User: How does a nanobody grip a site made mostly of loops, where small residues and exposed backbone lie among scattered hydrophobic and charged side chains?

The target is protein FAM72A from Gastropoda: MSKDELHPAFRKKIVYNLDCNACGMTLCRRGMRAFLLSDTKIKLFSTDIPEFGAVEVVPQMFLVEKCACKQQDVACLGCGNVVGYHVALPCRKCLVSCNNGHLWMFESQSVSSIERFDSDDEGFLVWGNLKSVEDDSVFYIEECIR

The starting nanobody, numbered sequentially rather than by an antibody scheme: QVQLQESGGGLVQAGGSLRLSCTTSGRTSNIIHLSWFRQAPGEEREFVGAINLDTDRTYYADSVKGRFTISRDNAKNTFYLQMNSLKTEDTAVYYCAAIARDPYDSGIVHNYWGQGTQVTVSS

Modelled complex:
């Protein structure tokens, strides 16, 4: 993941470790506190990449009632419970919104979150300091308008 | 790679107890999560309980809370399911499962299953 593509507003956000509440399986080591775009009172955790092998996308797509996004449930492979969702086909309205660009969501009631510490620093790990997962950069464009 | 072997299954009367063992081998230092599942004939595989190896916290399905206990012996690379107050509906093949971090890419995890051990609870 290229850290250069993250909008500056998100670079100071704390990185969270997310575990399944039902079975304790680590679902993600790159969590960011977020909220539902269609209802900002609903709190979520988002990520650019979950722990593949620990989650499974349920193949049935469904249309989100308050927007035209198509999404799929995400299940924990440690226990089989649905823990969040993946936005498989974001709608035009959501694509043009200014956001962090994450397509993977975990419901706050389904996961336990723990702040990750920065091994190179005495404080919490923040998104601006995340090390690249890939050697080659993948160019991403985050746009607030079309 | 990680290998898992269950043992300790058998026939027991309702109200009785049984302890299942799951011995792990191979790259066991990469294991981050250990769990038990069960499957009765004609049913889907059902989560029973688990332990997160970072936190040592244990988790249980509602159907077994208070009756089943998970423990482990790090020196023996063995993970246990103590089953008390057994009911006929606990009859199933019990599987242990492990999630392990890839030894070369810590962003990848792998799921491993044992072969299963039969538990039969008679009335």
């Amino acid at each position: 993941m290229s850290k250069d593509e993250l909008h500056p507003a998100f670079r100071k956000k704390i990185v969270y470790n997310l575990d399944c509440n039902a079975c304790g399986m680590t679902l993600c080591r790159r969590g960011m506190r977020a909220f539902l775009l269609s209802d900002t009172k609903i709190k979520l955790f988002s990520t650019d990449i979950p722990e593949f092998g620990a989650v499974e996308v349920v193949p049935q797509m469904f249309l989100v009632e308050k927007c035209a996004c198509k999404q799929q449930d995400v299940a924990c492979l440690g226990c089989g419970n649905v823990v969040g969702y993946h936005v498989a086909l974001p709608c035009r309205k959501c694509l043009v919104s200014c956001n962090n660009g994450h397509l993977w969501m975990f419901e706050s009631q389904s996961v336990s979150s723990i702040e990750r510490f920065d091994s190179d620093d005495e404080g919490f790990l923040v998104w601006g300091n995340l090390k690249s997962v890939e050697d080659d950069s993948v160019f991403y464009i985050e746009e607030c308008i079309r | 790679q990680v290998q898992l072997q269950e043992s300790g299954g058998g026939l027991v009367q309702a109200g009785g107890s049984l302890r299942l063992s799951c011995t792990t081998s191979g790259r066991t230092s990469n294991i981050i999560h250990l769990s038990w599942f069960r499957q009765a004939p004609g049913e889907e595989r059902e989560f029973v309980g688990a332990i997160n190896l970072d936190t040592d916290r244990t988790y249980y399905a509602d159907s077994v809370k208070g009756r089943f206990t998970i423990s482990r012996d790090n020196a023996k690379n063995t993970f246990y399911l103590q089953m008390n107050s057994l009911k006929t509906e606990d009859t199933a093949v019990y599987y242990c499962a492990a999630i392990a971090r890839d030894p070369y890419d810590s962003g990848i995890v792998h799921n491993y299953w044992g072969q299963g051990t039969q538990v039969t609870v008679s009335s």

Model: It must match shape and chemistry together, covering nonpolar patches while giving buried polar groups a partner. All structures and binding effects here are computed, and none has been tested experimentally.

User: What about N111→L in the binder's CDR3, where asparagine grazes target L77?

Model: Computed binding is about level, so the starting design remains the incumbent. Leucine finds no lasting contact, and binder N52 loses its hydrogen bond to target D19.

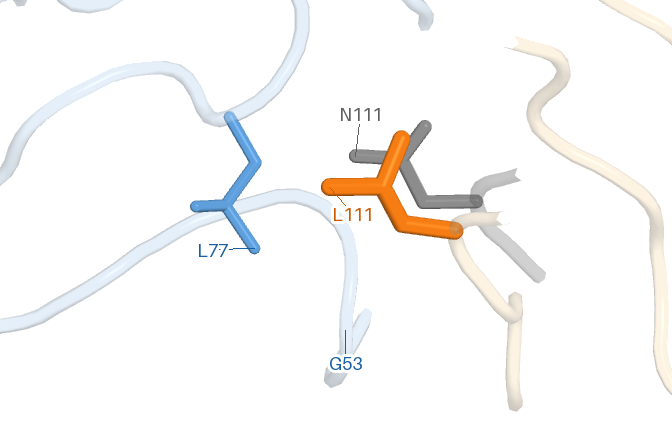
N111→L near target G53 and L77, with the old side chain gray, the new one orange and target residues blue. In every panel, a dashed line is a polar contact in that particular model; only those that persist from model to model count as bonds in the text.

User: And Y59→R with I99→Y? The CDR2 tyrosine lies against target N21 through G24, and the CDR3 isoleucine against target M25.

Model: This mutant is predicted to weaken binding greatly and is dropped. It has no reliable bound arrangement; losing the ring at 59 or adding bulk at 99 could be responsible.

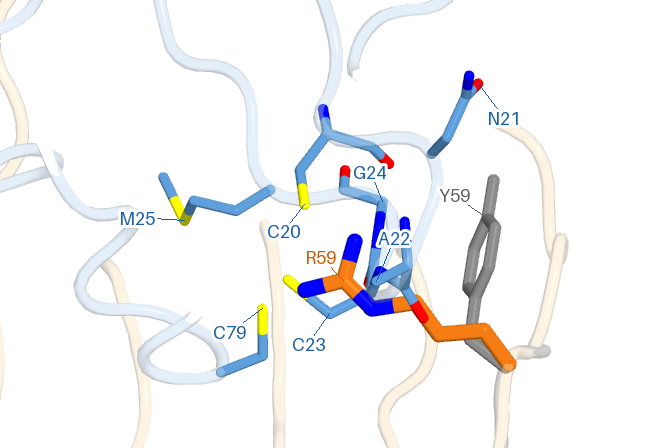
Y59→R, overlaid on the earlier pose, beside target C20 through M25.

User: What of G107→K with I108→L in CDR3? Both original residues brush target F52, and the glycine also skims R29 and E51.

Model: Predicted binding hardly moves, and the incumbent stays. K107 only grazes target F52, E134 and S137, L108 holds no contact, and binder V109 leaves target A54.

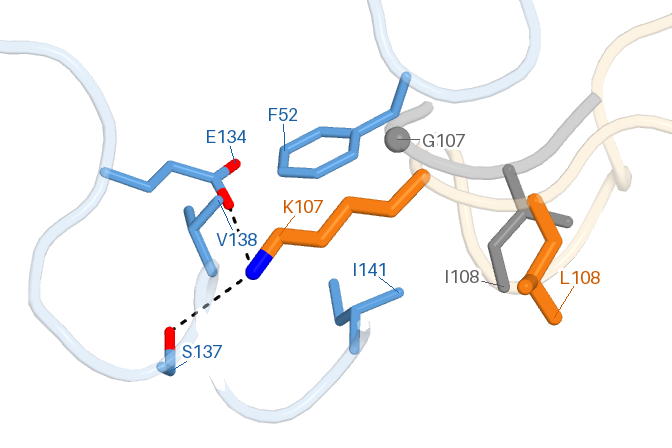
G107→K and I108→L near target F52, E134 and S137, with the old binder overlaid on the new pose.

User: What does Y59→A do alone, where the ring covers target N21 through G24?

Model: Computed binding falls sharply, so tyrosine stays. The mutant cannot be placed confidently, suggesting that the broad ring anchors the binder on this loop as a methyl group cannot.

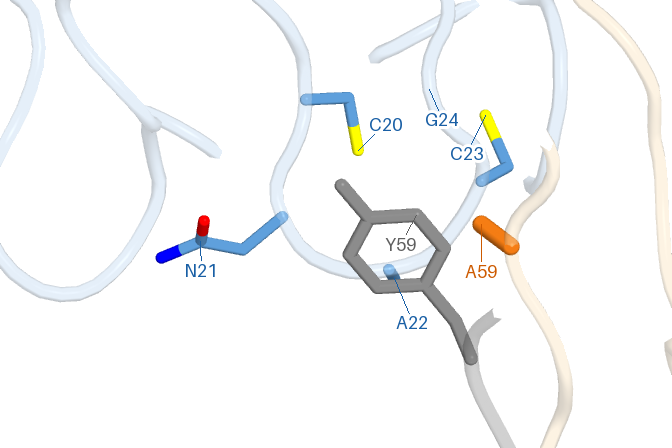
Y59→A beside target C20 through G24.

User: Consider T55→R in CDR2 with S106→D in CDR3. T55 has no stable contact, while the S106 backbone hydrogen-bonds to target R29.

Model: The pair is predicted to strengthen binding and becomes the incumbent. R55 forms a salt bridge with target D19 and rests against N17 and I114, although binder N52 loses its bond to D19. D106 keeps the backbone bond and adds a salt bridge to R29. Charge pairing probably helps, but the contributions cannot be separated.

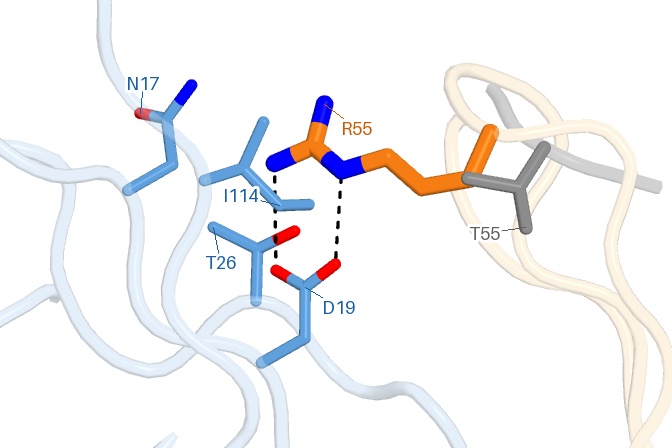
T55→R among target N17, D19, T26 and I114.

User: How about H33→Y with V109→H? The CDR1 histidine hydrogen-bonds to the backbone of target C23, and the CDR3 valine sits against target G53.

Model: Computed binding drops steeply, and neither change is kept. No dependable pose emerges; either larger side chain might crowd the target backbone.

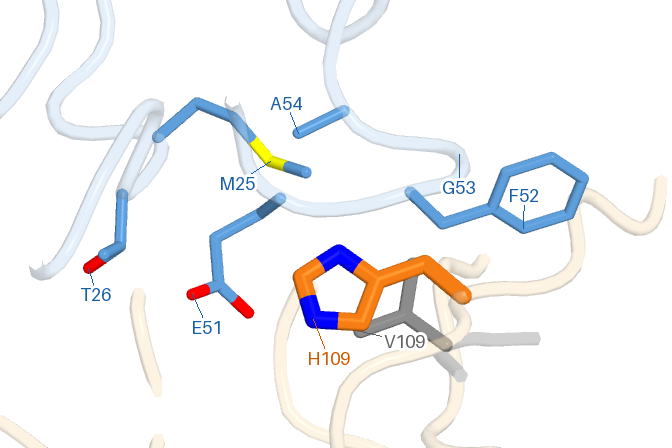
V109→H near target E51 through A54.

User: And R55→T with D106→G, at the binder residues bridging to target D19 and R29?

Model: Computed binding goes down, so R55 and D106 remain. Neither replacement keeps a steady contact, consistent with at least one of the charged residues being useful.

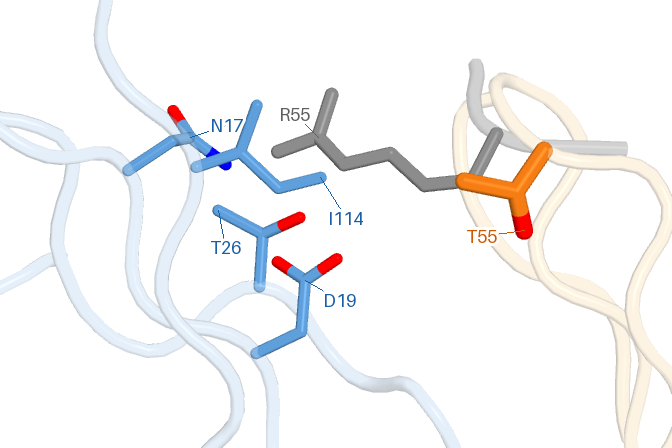
R55→T near target N17, D19 and I114.

User: What about D106→N with I108→R? D106 holds target R29, while I108 has no settled partner.

Model: Computed binding goes up, making this mutant the incumbent. N106 trades the R29 contacts for a hydrogen bond to target D135, and R108 lies against target F52. Arginine's flat, charged end suits aromatic rings, though either change could supply the gain.

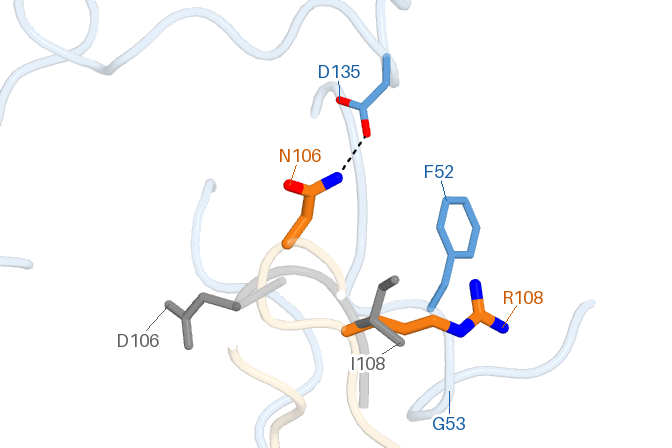
D106→N and I108→R near target F52 and D135, with the old binder overlaid on the new pose.

User: Take N106→S with R108→K, where the binder meets target D135 and F52.

Model: These changes are predicted to weaken binding and are discarded. S106 bonds to target R29 through its backbone, but K108 makes no lasting contact. Positive charge alone may not hold F52, although the lost D135 bond could also matter.

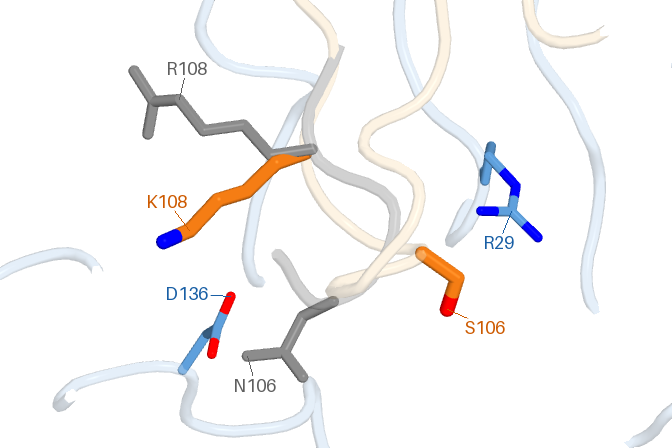
N106→S and R108→K near target R29 and D136, with the old binder overlaid on the new pose.

User: And Y59→Q with V109→W? The tyrosine now covers target A22 through G24, and the valine target G53 and A54.

Model: A large loss of binding is predicted, leaving the incumbent in place. The pose is uncertain. Removing the tyrosine ring may be enough, and tryptophan may also be too bulky.

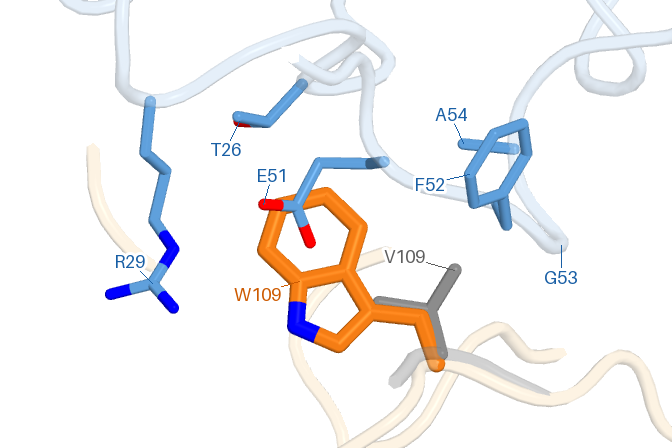
V109→W, overlaid on the earlier pose, near target E51 through A54.

User: What happens with Y59→L and N106→G, which face target A22 through G24 and D135, respectively?

Model: Computed binding goes far down, and the mutant is set aside with no trustworthy pose. Leucine's hydrophobicity may not substitute for a flat ring, but the glycine clouds that reading.

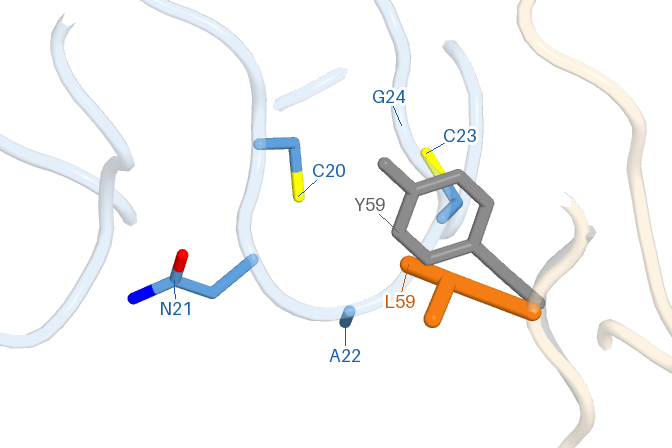
Y59→L, overlaid on the earlier pose, beside target C20 through G24.

User: How does G107→R with R108→V fare? G107 skims target E51, and R108 leans on target F52.

Model: Predicted binding is essentially unchanged, so the incumbent stands. R107 brushes target R29, E51, F52 and V133, V108 grazes F52, and binder N106 gains a backbone bond to R29. These contacts may offset the looser fit at 108, so arginine there seems dispensable in this combination.

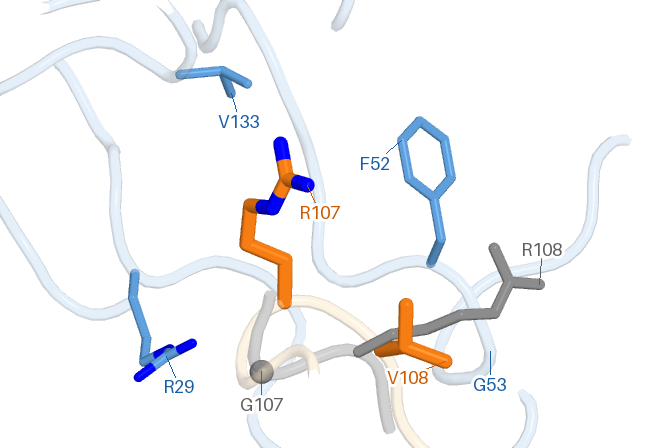
G107→R and R108→V near target R29, F52 and V133.

User: What about V109→T alone, against target G53 and A54?

Model: It is predicted to weaken binding, and valine is retained. Threonine only skims target E51 through A54. Since the two are similar in size, this spot probably prefers a methyl to a hydroxyl.

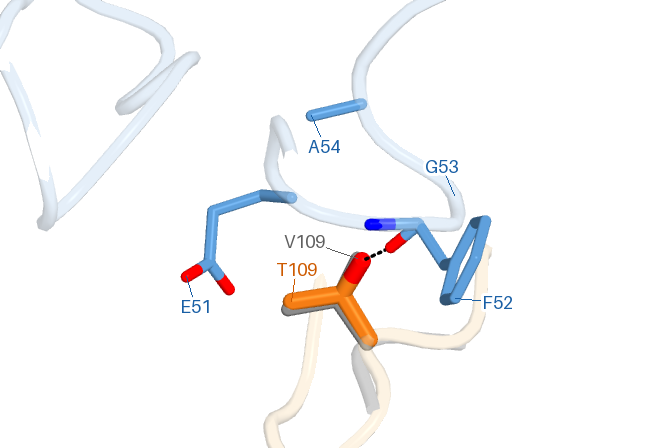
V109→T beside target E51 through A54, with the old binder overlaid on the new pose.

User: And N111→L on the present incumbent, whose asparagine lightly touches target L77?

Model: Computed binding rises sharply, and this mutant becomes the incumbent. L111 and binder I99 both settle against L77, while binder N106 meets target F52 and V109 meets target M25. Binder R101 no longer sits near the like charge of target R29, though binder F37 loses target C79. The same change was neutral earlier, so its value apparently depends on the intervening changes, perhaps through how CDR3 sits.

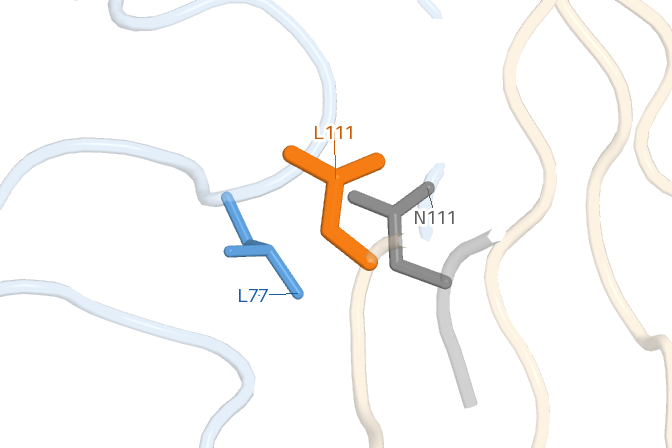
N111→L beside target L77.

User: What does L111→F do to that contact with target L77?

Model: Computed binding goes down, so leucine stays. F111 reaches target M25, L77 and G78, but binder H33, I99 and N106 lose their packing against C23, L77 and F52, respectively, and R101 is again near R29. The larger ring seems to gain contacts at its neighbors' expense.

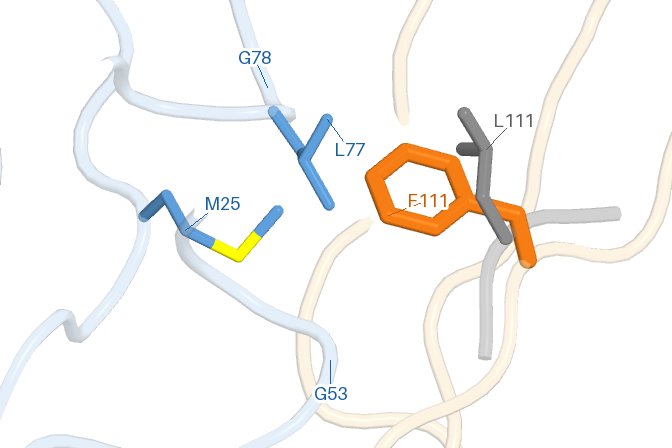
L111→F among target M25, L77 and G78.

User: Which design is best overall?

Model: The one carrying T55→R, S106→N, I108→R and N111→L, with a confidently modeled interface and far stronger predicted binding than the start: QVQLQESGGGLVQAGGSLRLSCTTSGRTSNIIHLSWFRQAPGEEREFVGAINLDRDRTYYADSVKGRFTISRDNAKNTFYLQMNSLKTEDTAVYYCAAIARDPYDNGRVHLYWGQGTQVTVSS

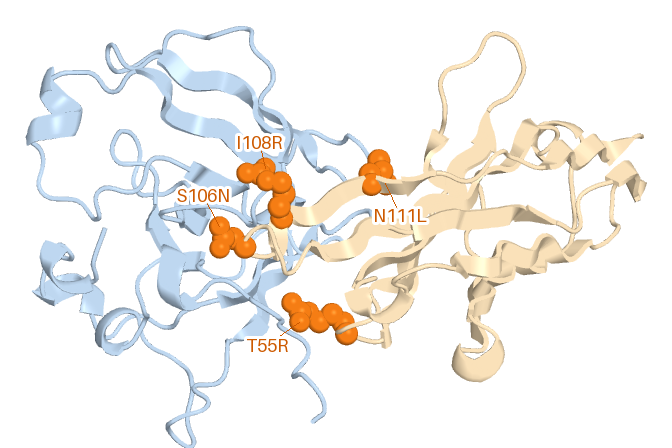
The final complex, with the target pale blue, the binder pale orange and side chains that differ from the start as orange spheres.

User: What does this target want from a binder?

Model: The predictions favor tyrosine at binder position 59 over target A22 through G24, with binder F47 alongside and H33 and N52 hydrogen-bonding to that loop's backbone. They also favor aliphatic side chains at binder 99, 109 and 111, covering target M25, G53, A54 and L77.

Around this core, they favor arginine at 55 facing target D19, and asparagine at 106 with arginine at 108 near target F52, although that evidence comes from paired changes. They argue against removing the ring at 59, making 109 polar or enlarging leucine 111 to phenylalanine, and less certainly against extra bulk at 33, 99 or 109.